# Nanobody variants against a Phycisphaerae ribosomal subunit interface protein

The target is the ribosomal subunit interface protein from Phycisphaerae.

Target sequence: MKIQINYGDVEGSDALAARVTESVESAIGRFEDRVTRVEVHLRDDKQGRSGPDDNRCTMEARPAGEQPFVVEARHSDLYQAVHDCAAKLKRATTRYFERKEEV

Starting nanobody, numbered sequentially: QWQLVESGGGLVQAGGSLRLSCTASGFAVSTAGLGWYRQTAGNEREWVALIMKDGSILYADSVKGRFTISRDNAKNTVYLQMNSLKPEDTAVYYCTAWVKQSPGTHTVYWGQGTPVTVSS

Predicted starting complex, target first:
């Protein structure tokens, strides 16, 4: 399973990359052999504005040979947005593979 | 093609030491953040030690003072020296690299893992 991190307007760092990687592995590592790629997109829209849920995390999981599915979370803290997004990813991935087994 | 190959795992008694090695090909380790993760059966991968591109180092609390991460740019290799090993350190250890393949991104590469067993 390959992970790609796109920082967008967020300042990237090795520490942030390690946190994102841990969150993705915690969420879907048990499906690692059935997912080829996870793409993470980060966004921080704080320029001139302040408010709840300024940070956006999107995760796209790509099952082997199939269409990807996408989850998203927002939070005022970037690391919390990543955490919440990973929790959504875990639920979506579990439902996806349970649905495949019913077919 | 970019690869990470781990070595140095094995069986060791509690209180013993092992040195894990991870050799990179296709990129220079000096240009990437690198780290070690571990995974026990039925559990999630957990972060153990990181060495960042700028040379900064971080350890998980469970291994501080016992494990040392280092990098040899000439050999294109990252190491994990594991001392005072405990049975709870038993896991498959994975080398990881965060490589900047294009502006504003990291791509994460994994090795295949090297098993470590610490007997009591």
């Amino acid at each position: 399973m390959k992970i790609q991190i796109n920082y967008g307007d967020v300042e990237g760092s090795d520490a942030l990359a390690a946190r994102v990687t841990e969150s993705v592995e915690s969420a879907i590592g048990r499906f690692e052999d059935r997912v080829t790629r996870v793409e993470v997109h980060l966004r921080d829209d704080k320029q001139g504005r302040s408010g709840p849920d300024d940070n956006r995390c999107t995760m796209e999981a790509r099952p082997a040979g199939e269409q990807p599915f996408v989850v998203e979370a927002r939070h005022s803290d970037l690391y919390q947005a990543v955490h919440d997004c990973a929790a959504k990813l875990k639920r979506a991935t579990t439902r996806y593979f349970e649905r495949k087994e019913e077919v | 093609q970019w690869q990470l190959v781990e070595s140095g795992g094995g069986l060791v008694q509690a209180g013993g030491s092992l040195r894990l090695s991870c050799t990179a090909s296709g990129f220079a380790v000096s240009t990437a953040g690198l780290g070690w993760y571990r995974q026990t059966a039925g559990n999630e991968r957990e972060w153990v030690a990181l060495i960042m591109k700028d040379g900064s180092i971080l350890y998980a609390d469970s291994v501080k003072g016992r494990f040392t991460i280092s990098r040899d740019n000439a050999k294109n290799t990252v190491y994990l020296q594991m001392n005072s090993l405990k049975p709870e350190d038993t896991a498959v250890y994975y080398c990881t690299a965060w490589v900047k393949q294009s502006p504003g991104t990291h791509t994460v590469y994994w090795g295949q893992g090297t098993p470590v067993t610490v007997s009591s």

All structures and binding outcomes here are computed predictions, and none has been checked by experiment.

## W98V

The binder bearing W98V is predicted to engage the target less tightly than the starting design, which remains the current lead. In CDR3, Trp98 rests against target Ala17, Ala18 and Thr21 and hydrogen-bonds to Thr21. The mutant cannot be placed reliably, probably because valine lacks both the indole's reach and its hydrogen-bond donor.

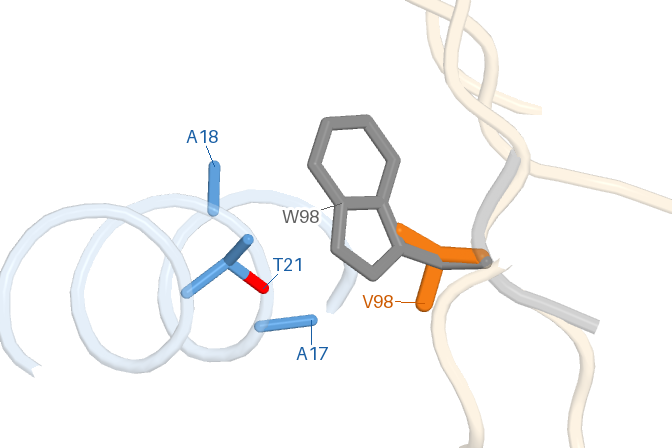
W98V laid onto the earlier design's pose, with the old side chain gray, the new one orange, and target Ala17, Ala18 and Thr21 blue. Only one of the repeated predictions is pictured each time, with dashes for its possible hydrogen bonds; some don't hold up in repeat predictions, and the text doesn't count them.

## L50D/V108L

Should the binder carry L50D/V108L, its affinity is expected to fall. In the current lead, CDR2 Leu50 touches target Ala18, while CDR3 Val108 pairs backbones with target Ile3 and lies against it. The mutant's binding geometry is uncertain. Either a charge beside the helix or crowding at the strand could be responsible.

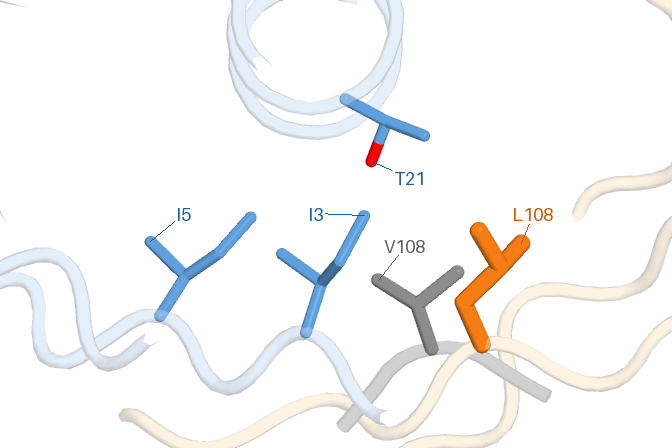
V108L beside target Ile3, Ile5 and Thr21.

## M52Y/T105F

The M52Y/T105F mutant is predicted to perform far worse than the current lead. CDR2 Met52 ordinarily meets target Asp14 and Ala15, and CDR3 Thr105 meets target Asn6. No dependable complex emerges with the two aromatic rings, suggesting that at least one is too bulky for its site.

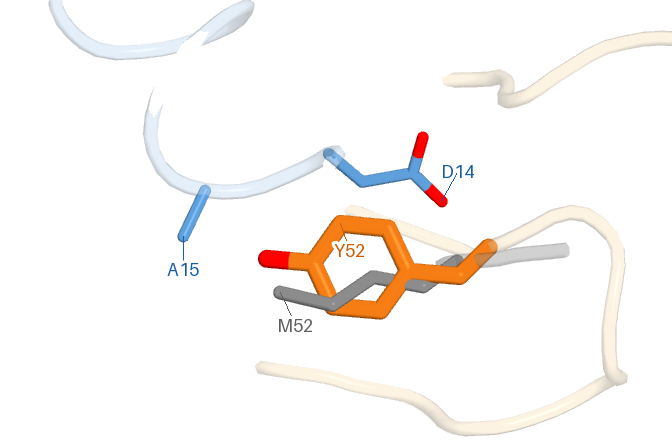
M52Y beside target Asp14 and Ala15.

## I57T/G104K

The binder bearing I57T/G104K is modelled as engaging more tightly and becomes the current lead. CDR2 position 57 makes no lasting target contact with either side chain. In CDR3, Lys104 keeps glycine's backbone hydrogen bond to target Tyr7 and adds contact with target Gly8. Elsewhere, binder Trp47 gains a hydrogen bond to target Glu22, and binder Leu50 shifts from target Ala18 to Asp14 and Ala15. Lysine's extra contact may help, but the two changes are not separated.

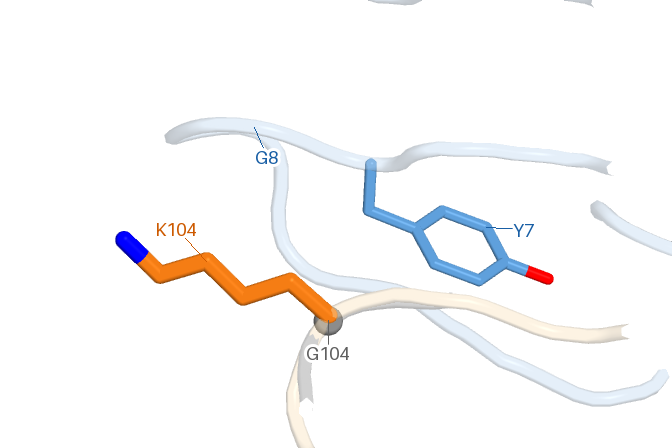
G104K beside target Tyr7 and Gly8.

## G33M/H106A

With G33M/H106A, predicted affinity rises, and both changes are carried forward. In CDR1, Gly33 only grazes target Asp14, whereas Met33 lies across Asp14, Ala17 and Ala18, plausibly filling a gap against that helix. CDR3 Ala106 loses histidine's hydrogen bond to target Tyr7 but still touches that residue and pairs with the backbone of target Ile5. The pair comes out ahead even though framework Tyr37 loses its contacts with target Ala18 and Glu22.

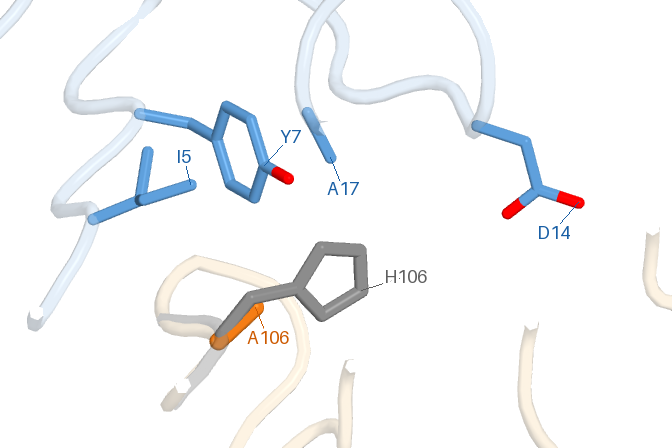
H106A among target Ile5, Tyr7, Asp14 and Ala17.

## W98L/V108Q

The W98L/V108Q mutant performs far worse than the current lead in the predictions, with no trustworthy placement. Leucine cannot reproduce binder Trp98's hydrogen bond to target Thr21, and glutamine puts a polar amide where binder Val108 meets target Ile3 and Thr21. Either could disrupt this largely nonpolar patch.

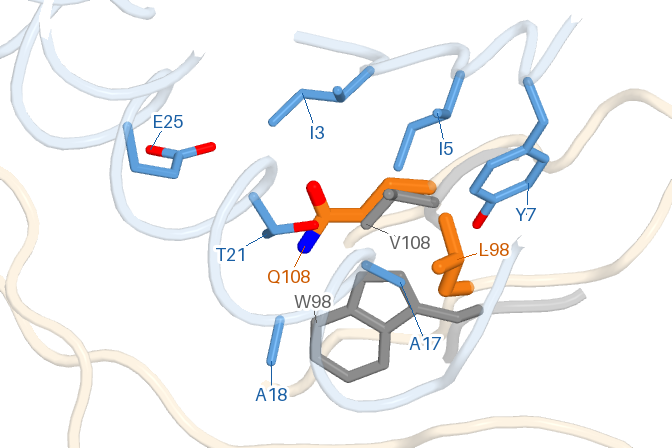
W98L/V108Q with target residues including Ile3, Ala17 and Thr21.

## M52H/K104S

The binder bearing M52H/K104S is predicted to engage far less tightly than the current lead, where Met52 touches target Asp14 and Lys104 bonds to the backbone of target Tyr7. The mutant's orientation is unresolved. Serine could keep that backbone bond, so a poorly fitting ring at 52 is plausible, as with tyrosine, though neither ring is tested alone.

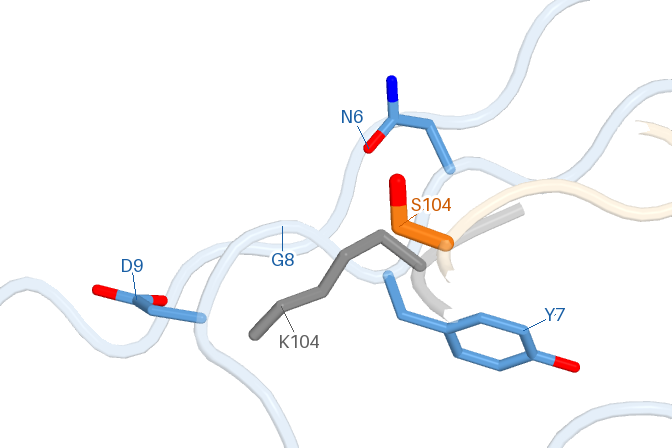
K104S beside target Asn6, Tyr7, Gly8 and Asp9.

## K53R/K104N

Should the binder carry K53R/K104N, its affinity is expected to hold steady, so the current lead stays. In CDR2, Arg53 preserves lysine's salt bridge and backbone hydrogen bond to target Asp14. Binder Asn104 keeps the pairing with target Tyr7 and adds a hydrogen bond to the backbone of Gly8, while binder Trp47 loses contact with target Glu22. The preserved bonds may explain the tie.

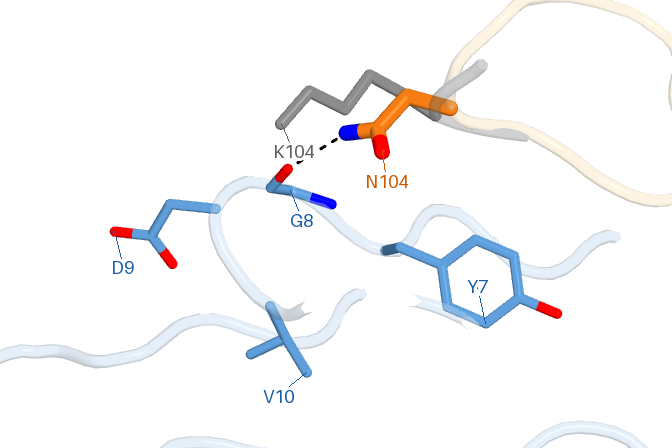
K104N beside target Tyr7, Gly8, Asp9 and Val10.

## K104D/A106K

The K104D/A106K mutant is computed to perform far worse than the current lead. Binder Lys104 and Ala106 pair with the backbones of target Tyr7 and Ile5, respectively, and replacing them leaves no convincing complex. Aspartate may be repelled by target Asp9, and a long, charged lysine may fit poorly against Tyr7.

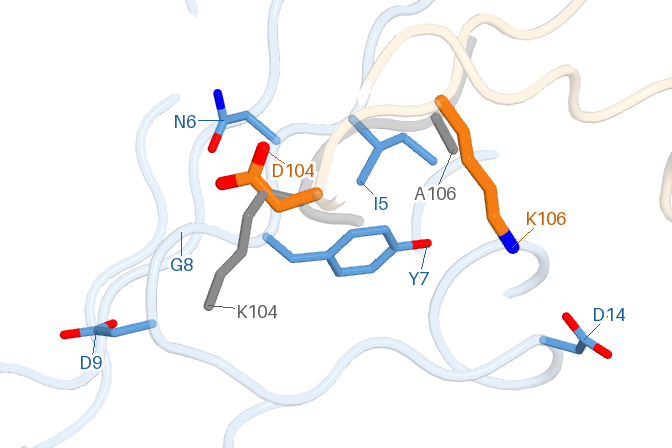
K104D/A106K with target residues including Ile5, Tyr7, Asp9 and Asp14.

## K53R/K104D

The binder bearing K53R/K104D is predicted to engage less tightly than the current lead. The bonds to target Asp14 and Tyr7 survive, and binder Trp47 again leaves target Glu22. This mutant differs from K53R/K104N only at position 104, which isolates aspartate as less favorable than asparagine. It lacks asparagine's hydrogen bond to target Gly8, and its charge may be unwelcome near target Asp9.

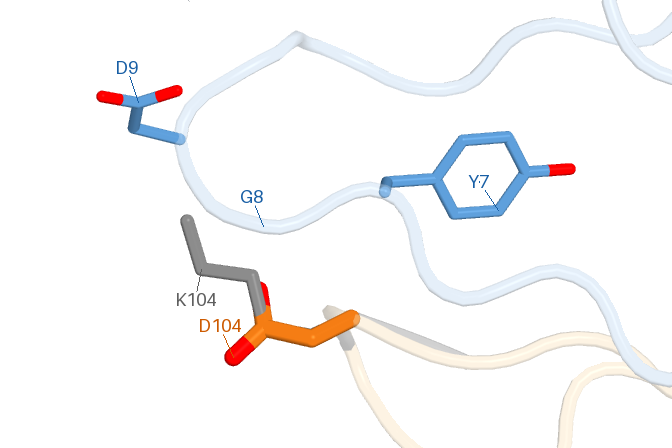
K104D beside target Tyr7, Gly8 and Asp9.

## W98Y/T107D

Should the binder carry W98Y/T107D, its predicted affinity falls sharply. In the current lead, Trp98 covers target Ala17 and Thr21, while CDR3 Thr107 only brushes target Ile3 and Gln4. The mutant has no well-defined placement. Tyrosine may miss tryptophan's hydrogen-bonding geometry, or aspartate, a poor strand former, may unsettle the backbone pairing.

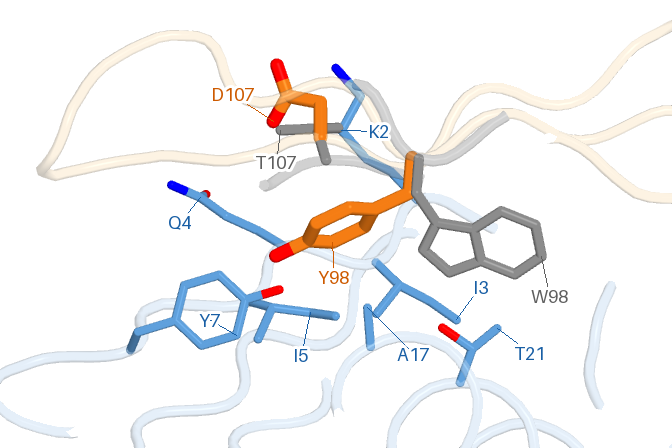
W98Y/T107D laid onto the earlier design's pose, near target Ile3, Gln4, Ala17 and Thr21.

## A32N

The A32N mutant is predicted to perform better than the current lead and replaces it. Neither alanine nor asparagine at this CDR1 position touches the target consistently, so the contacts do not explain the gain.

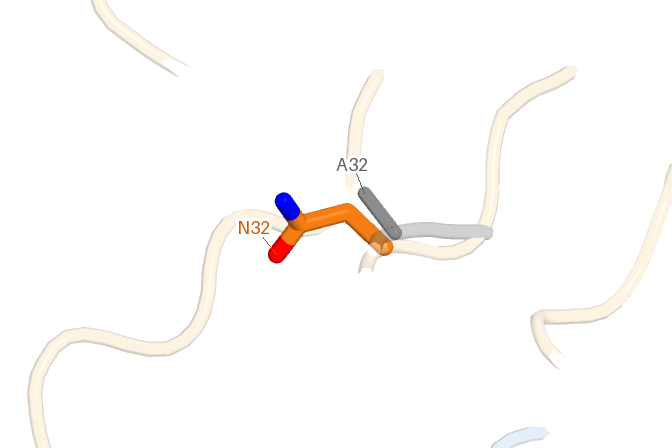
A32N, with no target residue close enough to be drawn.

## K104A/T107S

The binder bearing K104A/T107S is modelled as engaging far less tightly than the current lead. Its Ala104 retains the backbone bond to target Tyr7, and its Ser107 skims target Ile3 and Gln4 as threonine does. Both side chains shrink, but the contacts leave so large a loss unexplained.

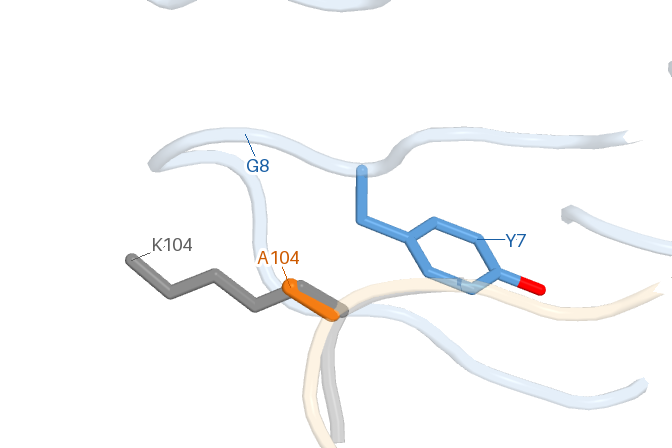
K104A beside target Tyr7 and Gly8.

## T105I/Y109P

With T105I/Y109P in CDR3, affinity is expected to drop far below the current lead's. Binder position 105 trades contact with target Asn6 for Gln4, and binder Val108 loses touch with target Thr21. Position 109 has no persistent target contact before or after, but proline there could distort the adjoining paired backbone.

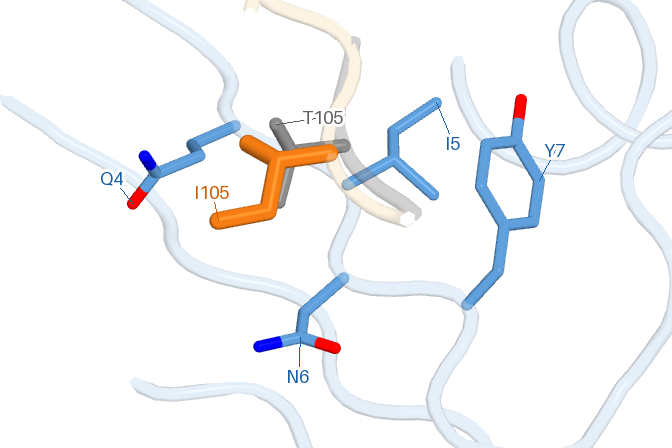
T105I beside target Gln4, Ile5, Asn6 and Tyr7.

## A106V/T107I

The A106V/T107I mutant is predicted to outperform the current lead, and both changes are kept. Binder Val106 preserves the backbone bond to target Ile5 and the contact with Tyr7. Binder Ile107 settles against target Gln4, which threonine scarcely reaches, while binder Thr105 now touches Gln4 and hydrogen-bonds to target Asn6. Both new residues are β-branched and nonpolar, which plausibly suits an extended strand lying along the target's own.

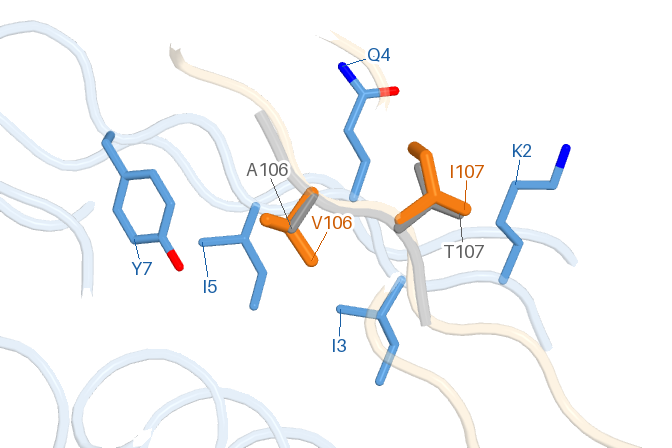
A106V/T107I along target Lys2, Ile3, Gln4, Ile5 and Tyr7.

## K53T/K104Y

The binder bearing K53T/K104Y is predicted to engage about as tightly as the current lead, which is retained. Its Thr53 keeps the backbone bond to target Asp14 and replaces the salt bridge with a hydrogen bond. Its Tyr104 still pairs with target Tyr7 but loses lysine's contacts with Gly8. Neither positive charge therefore appears essential.

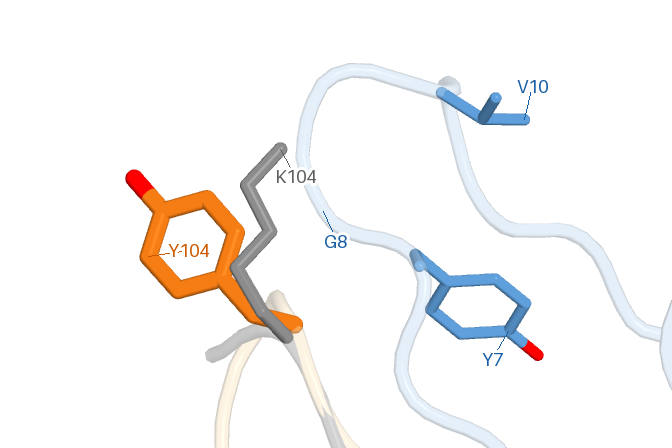
K104Y beside target Tyr7, Gly8 and Val10.

## A32N/G33M/I57T/G104K/H106V/T107I

The best design overall combines these changes and is predicted to bind far better than the starting nanobody, with a confidently modelled interface.

Final sequence: QWQLVESGGGLVQAGGSLRLSCTASGFAVSTNMLGWYRQTAGNEREWVALIMKDGSTLYADSVKGRFTISRDNAKNTVYLQMNSLKPEDTAVYYCTAWVKQSPKTVIVYWGQGTPVTVSS

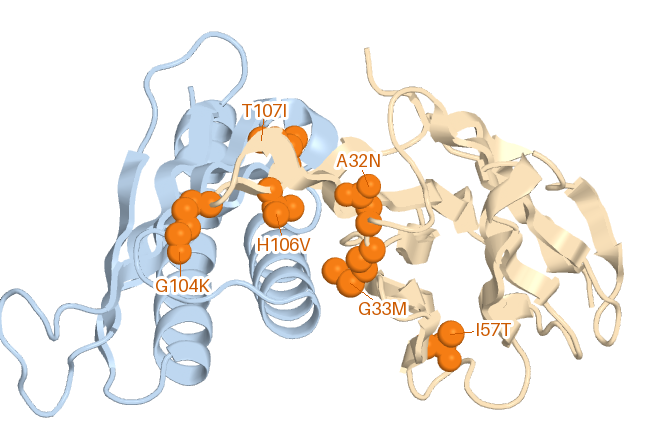
The whole final complex, with the target pale blue, the binder pale orange and the side chains that differ from the start as orange spheres.

The predictions favor a CDR3 that runs along the target's N-terminal strand, with binder positions 104, 106 and 108 bonded to the backbones of target Tyr7, Ile5 and Ile3. The β-branched run of Thr105, Val106, Ile107 and Val108 suits this stretch of the binder. Position 104 accepts lysine and, alongside changes at 53, asparagine or tyrosine.

Against the target helix, they favor tryptophan at binder position 98 over Ala17 and Thr21, methionines at 33 and 52 around Asp14, and a side chain at 53 that offers Asp14 a salt bridge or hydrogen bond. Framework Glu44, Arg45 and Trp110 complete the interface, with Arg45 forming a salt bridge to target Glu32. Binder Asn32 is favored without an evident contact.

The clearest things to avoid in the binder are valine at 98 and aspartate at 104. From paired changes only, the predictions also disfavor leucine or tyrosine at 98, rings at 52, aspartate at 50 or 107, larger residues at 105 or 108, lysine at 106, proline at 109, and shrinking 104 and 107 together.